# Side-chain changes in a minibinder against a MerR-type domain protein

The surface covered by the binder centred on a short helix and the loop after it, with exposed isoleucine and tryptophan side chains and charged residues around the edge. It belonged to the HTH merR-type domain-containing protein of Aquibium carbonis, and the binder was a helical miniprotein of 83 residues. Every structure and binding effect described here was predicted by computation, not measured.

Target sequence: MRFVTTPVASQLTGLSTEKLREWTSRRALVPADVRPKGKGSPAKFSWQTVLILRIAALLRDQFKLELQAHKASFARLRRELHRKSFISLWGQRLSLSAEGWTLTEDSSPLPQDDILLVRLDPHLEILRDGFALADTLSGRSQLELFSLPNLHGAKHGAGTGEMAQARQRRSA

Starting binder: GSAAERARRALDEESGGFSDEAREYLRELLDFVVDNDVSEDSVRYKARKIGSWYPDDPEFAAVLRRMAELLAEHVRERARRRQ

Predicted complex (target, then binder):
Amino acid sequence: MRFVTTPVASQLTGLSTEKLREWTSRRALVPADVRPKGKGSPAKFSWQTVLILRIAALLRDQFKLELQAHKASFARLRRELHRKSFISLWGQRLSLSAEGWTLTEDSSPLPQDDILLVRLDPHLEILRDGFALADTLSGRSQLELFSLPNLHGAKHGAGTGEMAQARQRRSA
Amino acid sequence: GSAAERARRALDEESGGFSDEAREYLRELLDFVVDNDVSEDSVRYKARKIGSWYPDDPEFAAVLRRMAELLAEHVRERARRRQ
Repeated sequence: MRFVTTPVASQLTGLSTEKLREWTSRRALVPADVRPKGKGSPAKFSWQTVLILRIAALLRDQFKLELQAHKASFARLRRELHRKSFISLWGQRLSLSAEGWTLTEDSSPLPQDDILLVRLDPHLEILRDGFALADTLSGRSQLELFSLPNLHGAKHGAGTGEMAQARQRRSA
Repeated sequence: GSAAERARRALDEESGGFSDEAREYLRELLDFVVDNDVSEDSVRYKARKIGSWYPDDPEFAAVLRRMAELLAEHVRERARRRQ
């Protein structure tokens, strides 16, 4: 299972490191996969946890949802996502209704009741690129990876720097 | 063998030259389709998405296409058995 640390999770979610710690530790809204254990033992985040944090940020910022009221729903979603493969989620959406939160295919019929829909694919694109690069550089600082200008979705031409190597390996 | 078995064989025998990441995506597609009641459209969409990540690798595209066709056949076989 691939993990990223707090600086990378902050970049992938758009949350400040303070907000990330608030949601993952102090409020335990979306707990880290590996809790920090003091100096030299940082918190670690799976792609599932980062996905949920992206969804939480979206719900708060765009829909003004009060997140703490949905803590049980986030916990249930976290358990469900940890049972699913990354590929299984492509083409799915998160449906939020009075009946609860469910993952459904984009092609599924809409229910009669009002719902909120969050499409997963845009988030999964960002996560795939971020975690793939972090995994390629697992023996190196992940912070250096996300300081490069062509980190997200760059088409690595000939003559680009060190990061071109990571994307070339995906083709082989 | 069954379509699912043929898809697994294609993965096992034809993906050795691909990166660990690329092979894992093929395995996840296979496992998803075999382990769940899914539509042919879902199989094709996921396969198209995976392929979009390797646009300049015709060898990967060929194996992926073959696996997707076999998995779509598996879905059709499963649907017929339920009628």

The binder faced the target mainly with helix 2 (E21, Y25, E28, F32) and helix 3 (Y45, K46, K49, I50, W53). Each step was compared with the parent sequence, meaning the best design up to that point.

## Step 1: K49M+Y54Q

K49M+Y54Q was predicted to be strongly deleterious. In the parent, binder K49 lay against target W90 and formed a salt bridge with E125, while the loop residue Y54 touched target S171. The variant could not be placed with confidence. Methionine cannot pair with a carboxylate, which may have mattered, but the two changes were not separated.

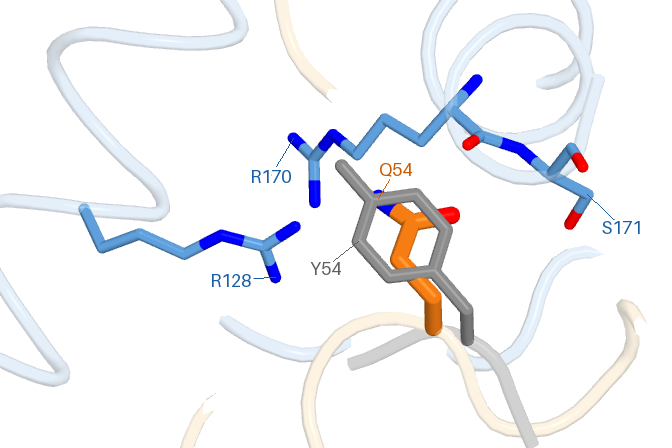
Y54Q laid onto the parent's pose near target R128, R170 and S171, with the old side chain gray, the new one orange and target residues blue. Each close-up shows one of several predicted models, with close polar atoms joined by dashes; a bond that most other predictions lack is treated as absent in the text.

## Step 2: S42A

S42A was predicted to be neutral. Serine and alanine both only grazed target E105 from helix 3, so the hydroxyl seemed dispensable. Binder K46 gained a salt bridge with E105 without clear benefit, and the parent stayed as it was.

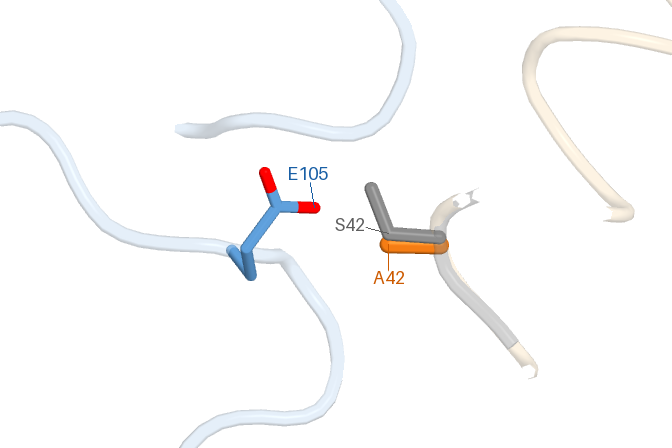
S42A beside target E105.

## Step 3: F32Q+Y45D

With F32Q+Y45D, predicted affinity fell sharply. Binder F32 had rested on target S88, and Y45 had covered W90, G91 and D121 while hydrogen bonding to D121. No reliable complex emerged. Both rings were gone, and aspartate would bring negative charge near D121, so either change could have been responsible.

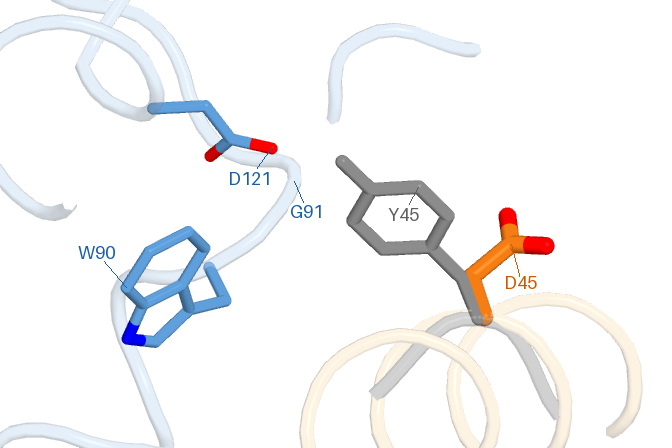
Y45D laid onto the parent's pose, with target W90, G91 and D121.

## Step 4: Y45R

Predicted binding was weaker with Y45R. The arginine formed a salt bridge with target E105 in place of the tyrosine's contacts with W90, G91 and D121, and the binder moved. An added charge pair apparently could not replace a flat ring and its hydrogen-bonding hydroxyl.

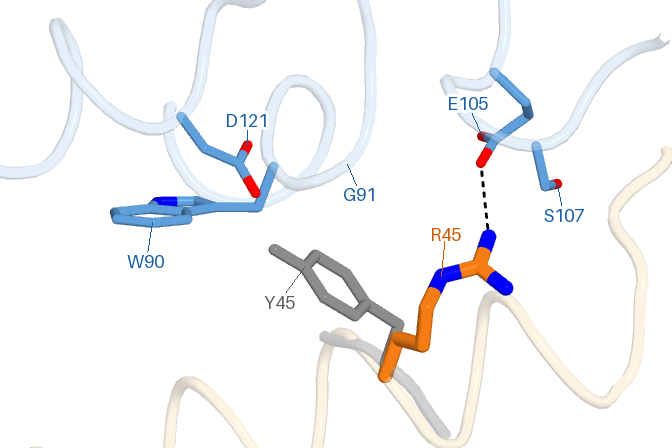
Y45R among target W90, G91, E105, S107 and D121.

## Step 5: K49R+W53E

K49R+W53E was predicted to be highly damaging. Binder W53 had spanned target I87, W90 and R128, and the variant had no dependable placement. Arginine could in principle preserve the K49 salt bridge to E125, so putting a carboxylate where an indole had covered nonpolar surface was the likelier cause, though it was not tested alone.

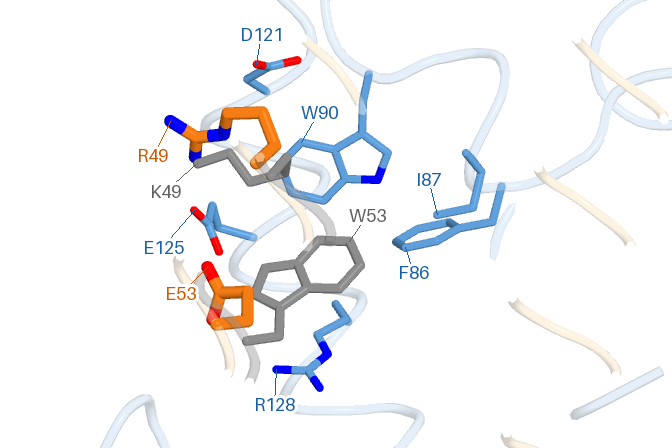
W53E and K49R laid onto the parent's pose, with target F86, I87, W90, D121, E125 and R128.

## Step 6: S19I+E28L

Predicted binding was much weaker for S19I+E28L. Binder E28 had touched target S85 and I87 and hydrogen bonded to the backbone of F86 and I87. Leucine kept only the I87 contact, and the binder adopted another pose. In the loop, I19 lost the serine's faint contact with target R169 and R170. The missing backbone hydrogen bonds were a plausible, unproven explanation.

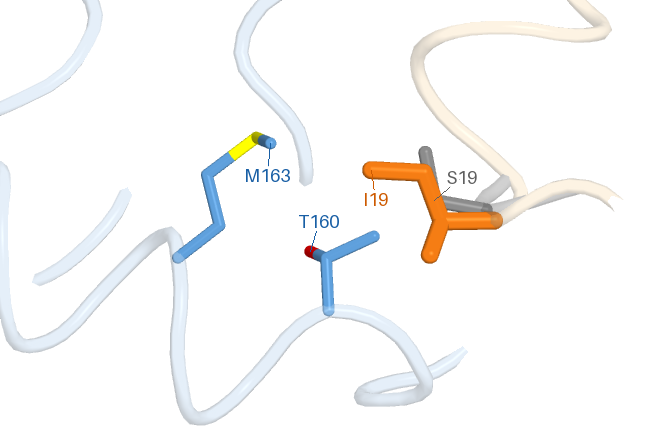
S19I near target T160 and M163, with the old binder laid onto the new pose.

## Step 7: F18Y

F18Y was predicted to be beneficial. Neither ring at this loop position made lasting contact with the target, so direct contacts did not explain the gain. The binder moved somewhat and its K46 gained a salt bridge with target E105, but that bridge had brought no clear benefit in step 2. This variant became the parent sequence.

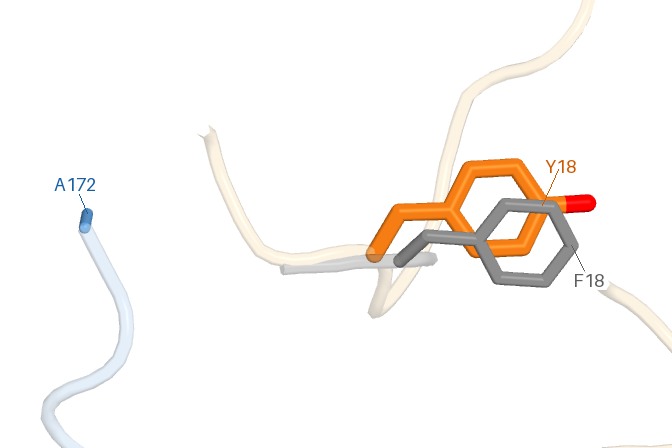
F18Y with target A172.

## Step 8: S19N+S42K

S19N+S42K lowered predicted affinity substantially. Binder position 19 stayed clear of the target, while K42 formed a salt bridge with target E105 and K46 lost its own. As the binder shifted, Y45 lost its packing against target D121, although K46 gained a hydrogen bond to the I87 backbone and W53 reached F86. The two lysines may have competed for E105, but an effect of N19 could not be excluded.

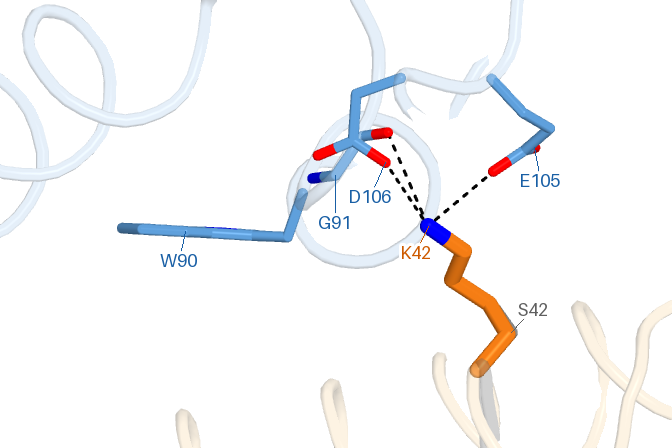
S42K with target W90, G91, E105 and D106, the old binder laid onto the new pose.

## Step 9: S19Q+Y45T

S19Q+Y45T was predicted to be severely deleterious. Like the serine before it, binder Q19 made no persistent target contact. T45 no longer reached target W90, G91 or D121, and the binder was displaced. Together with step 4, this suggested that the tyrosine's size and reach mattered, although Q19 might have contributed.

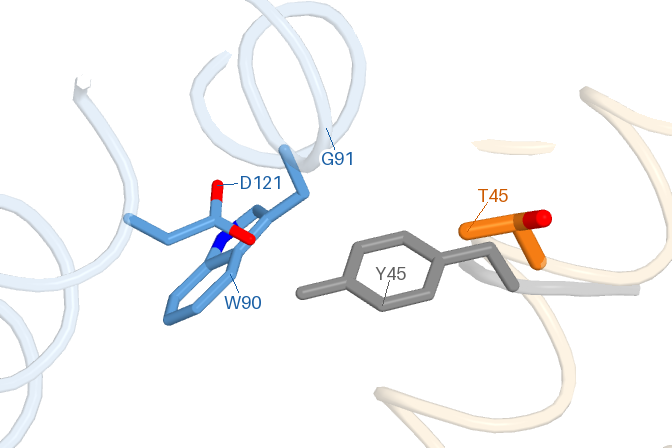
Y45T facing target W90, G91 and D121.

## Step 10: Y25D+S42G

Predicted affinity dropped steeply with Y25D+S42G. Binder Y25 had lain against target I87, and S42 had only brushed E105. The variant gave no trustworthy pose. Aspartate is a poor partner for an isoleucine side chain, and glycine could have loosened helix 3, so both were suspects.

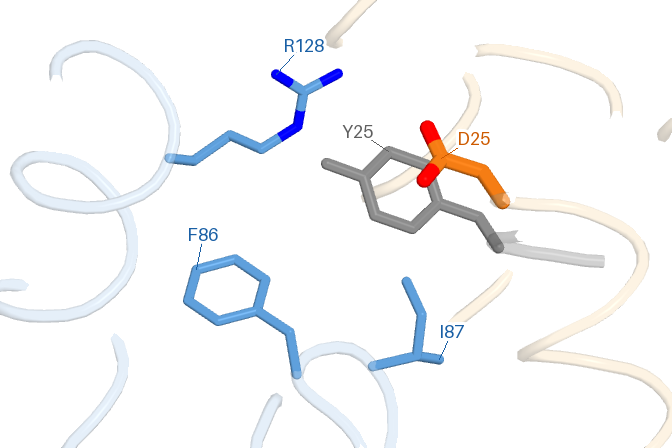
Y25D near target F86, I87 and R128.

## Step 11: I50S

I50S alone made predicted binding far weaker. Serine still touched target I87, as the isoleucine had, but the binder settled in a different arrangement. A small polar side chain probably could not supply the close hydrophobic fit that held helix 3 against I87.

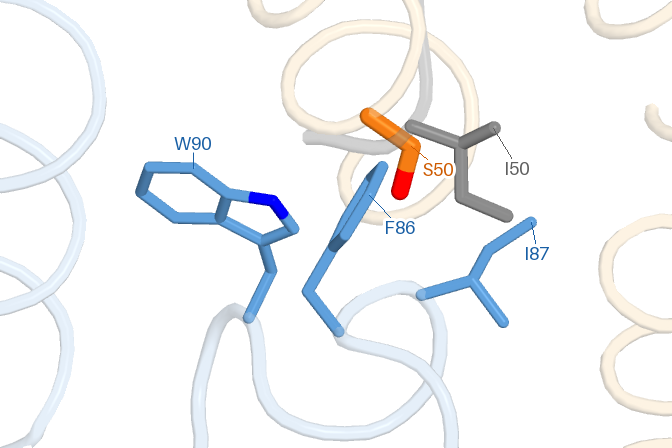
I50S with target F86, I87 and W90, the old binder laid onto the new pose.

## Step 12: F32Y+K46Y

F32Y+K46Y was predicted to be very damaging. Binder K46 had run along target I87 and S88, hydrogen bonded to the W90 backbone and paired with E105, while F32 lay against S88. The variant's position was too uncertain to read contacts from. Tyrosine at 46 lacks lysine's charge and flexibility, making it the more obvious suspect, but the extra hydroxyl at 32 could also have interfered.

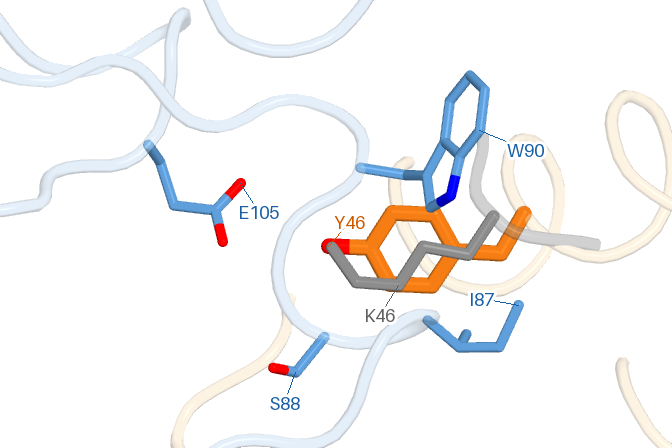
K46Y laid onto the parent's pose, with target I87, S88, W90 and E105.

## Step 13: S42A+K46R

Predicted affinity rose with S42A+K46R. Binder R46 kept the salt bridge to target E105, lay against I87 and W90, and extended its backbone hydrogen bonding from W90 to I87 and S88, with some movement of the binder. A guanidinium group can donate to several carbonyls at once, which would suit this exposed backbone. A42 still only skimmed E105, and its neutral result on an earlier parent pointed to arginine as the likely source of the gain. Both changes were carried forward.

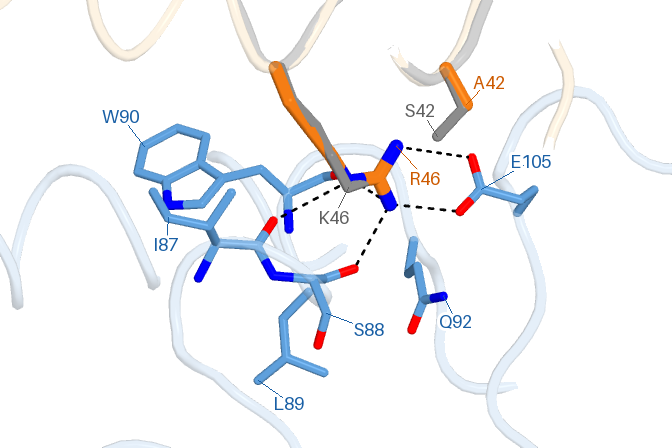
K46R and S42A with target I87, S88, L89, W90, Q92 and E105.

## Step 14: Y25F+H74F

Y25F+H74F left predicted binding much weaker. Binder Y25 had contacted target I87, whereas H74, in helix 4, had no regular target contact. No convincing complex was obtained. Phenylalanine keeps the ring at 25, so the parent's contacts did not explain the loss; the missing hydroxyl or an effect of F74 on the fold remained possible.

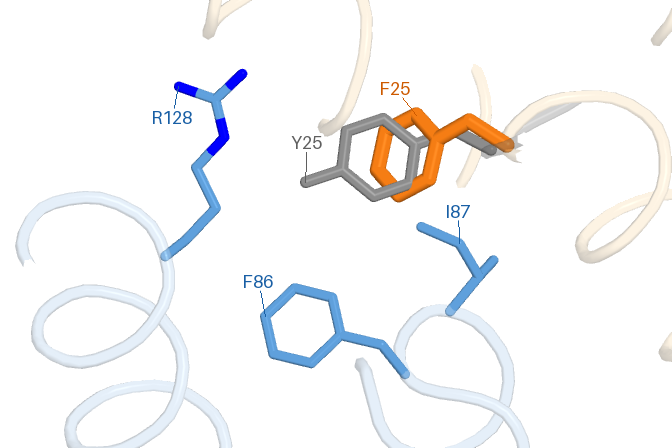
Y25F laid onto the parent's pose, with target F86, I87 and R128.

## Step 15: A10I+E28Q

A10I+E28Q was predicted to be advantageous. Binder Q28 kept the glutamate's contacts with target S85 and I87 and its hydrogen bonds to the F86 and I87 backbone, so these did not need a negative charge. Position 10, in helix 1, remained off the interface. The binder shifted, moving its E21 away from the like charge of target D135 and its L29 off I87. Relief of that repulsion may have helped, but neither change could be credited alone. Both were kept.

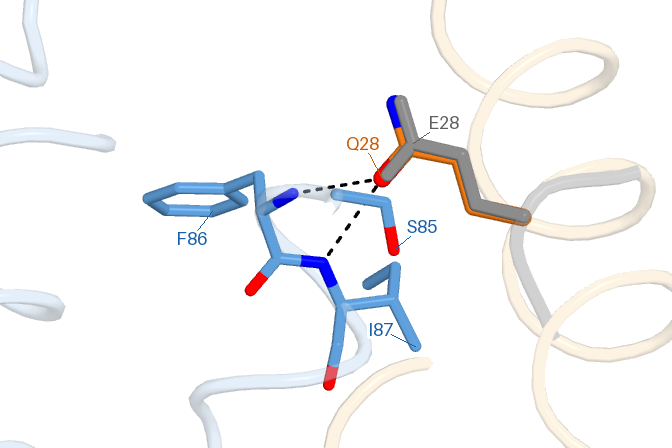
E28Q beside target S85, F86 and I87.

## The resulting design

The best design carried A10I+F18Y+E28Q+S42A+K46R. Its predicted binding was far stronger than that of the starting binder, and its interface was modelled with confidence.

Final binder: GSAAERARRILDEESGGYSDEAREYLRQLLDFVVDNDVSEDAVRYRARKIGSWYPDDPEFAAVLRRMAELLAEHVRERARRRQ

Binder Y25 now touched both F86 and I87 of the target, and E21 paired with target R2 instead of R128 and R170.

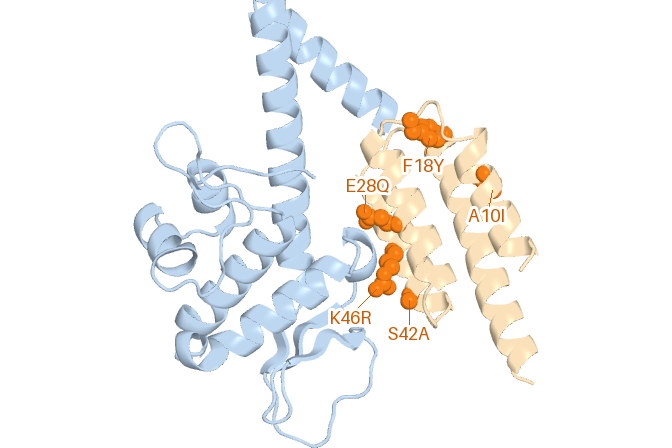
The final complex, with the target pale blue, the binder pale orange and side chains that differ from the start as orange spheres.

## What this target wants from a binder

The predictions favored hydrophobic and aromatic cover over target I87 and W90. The clearest evidence was for binder I50 against I87, and for Y45 across W90 and G91 with its hydrogen bond to D121. Y25, F32 and W53 completed that cover and K49 paired with target E125, although these were only changed in pairs.

The target's exposed backbone from F86 to W90 appeared to call for hydrogen-bonding side chains: glutamine or glutamate at binder position 28, and arginine at 46, which also reached target E105. A small residue sufficed at 42, and tyrosine was favored over phenylalanine at 18 for reasons that stayed unclear.

The predictions argued against shrinking I50 to a polar residue or trading Y45 for a salt bridge. Less directly, they also disfavored acidic residues in place of the interface rings, a nonpolar residue at 28, a ring at 46 and a second positive charge competing for E105.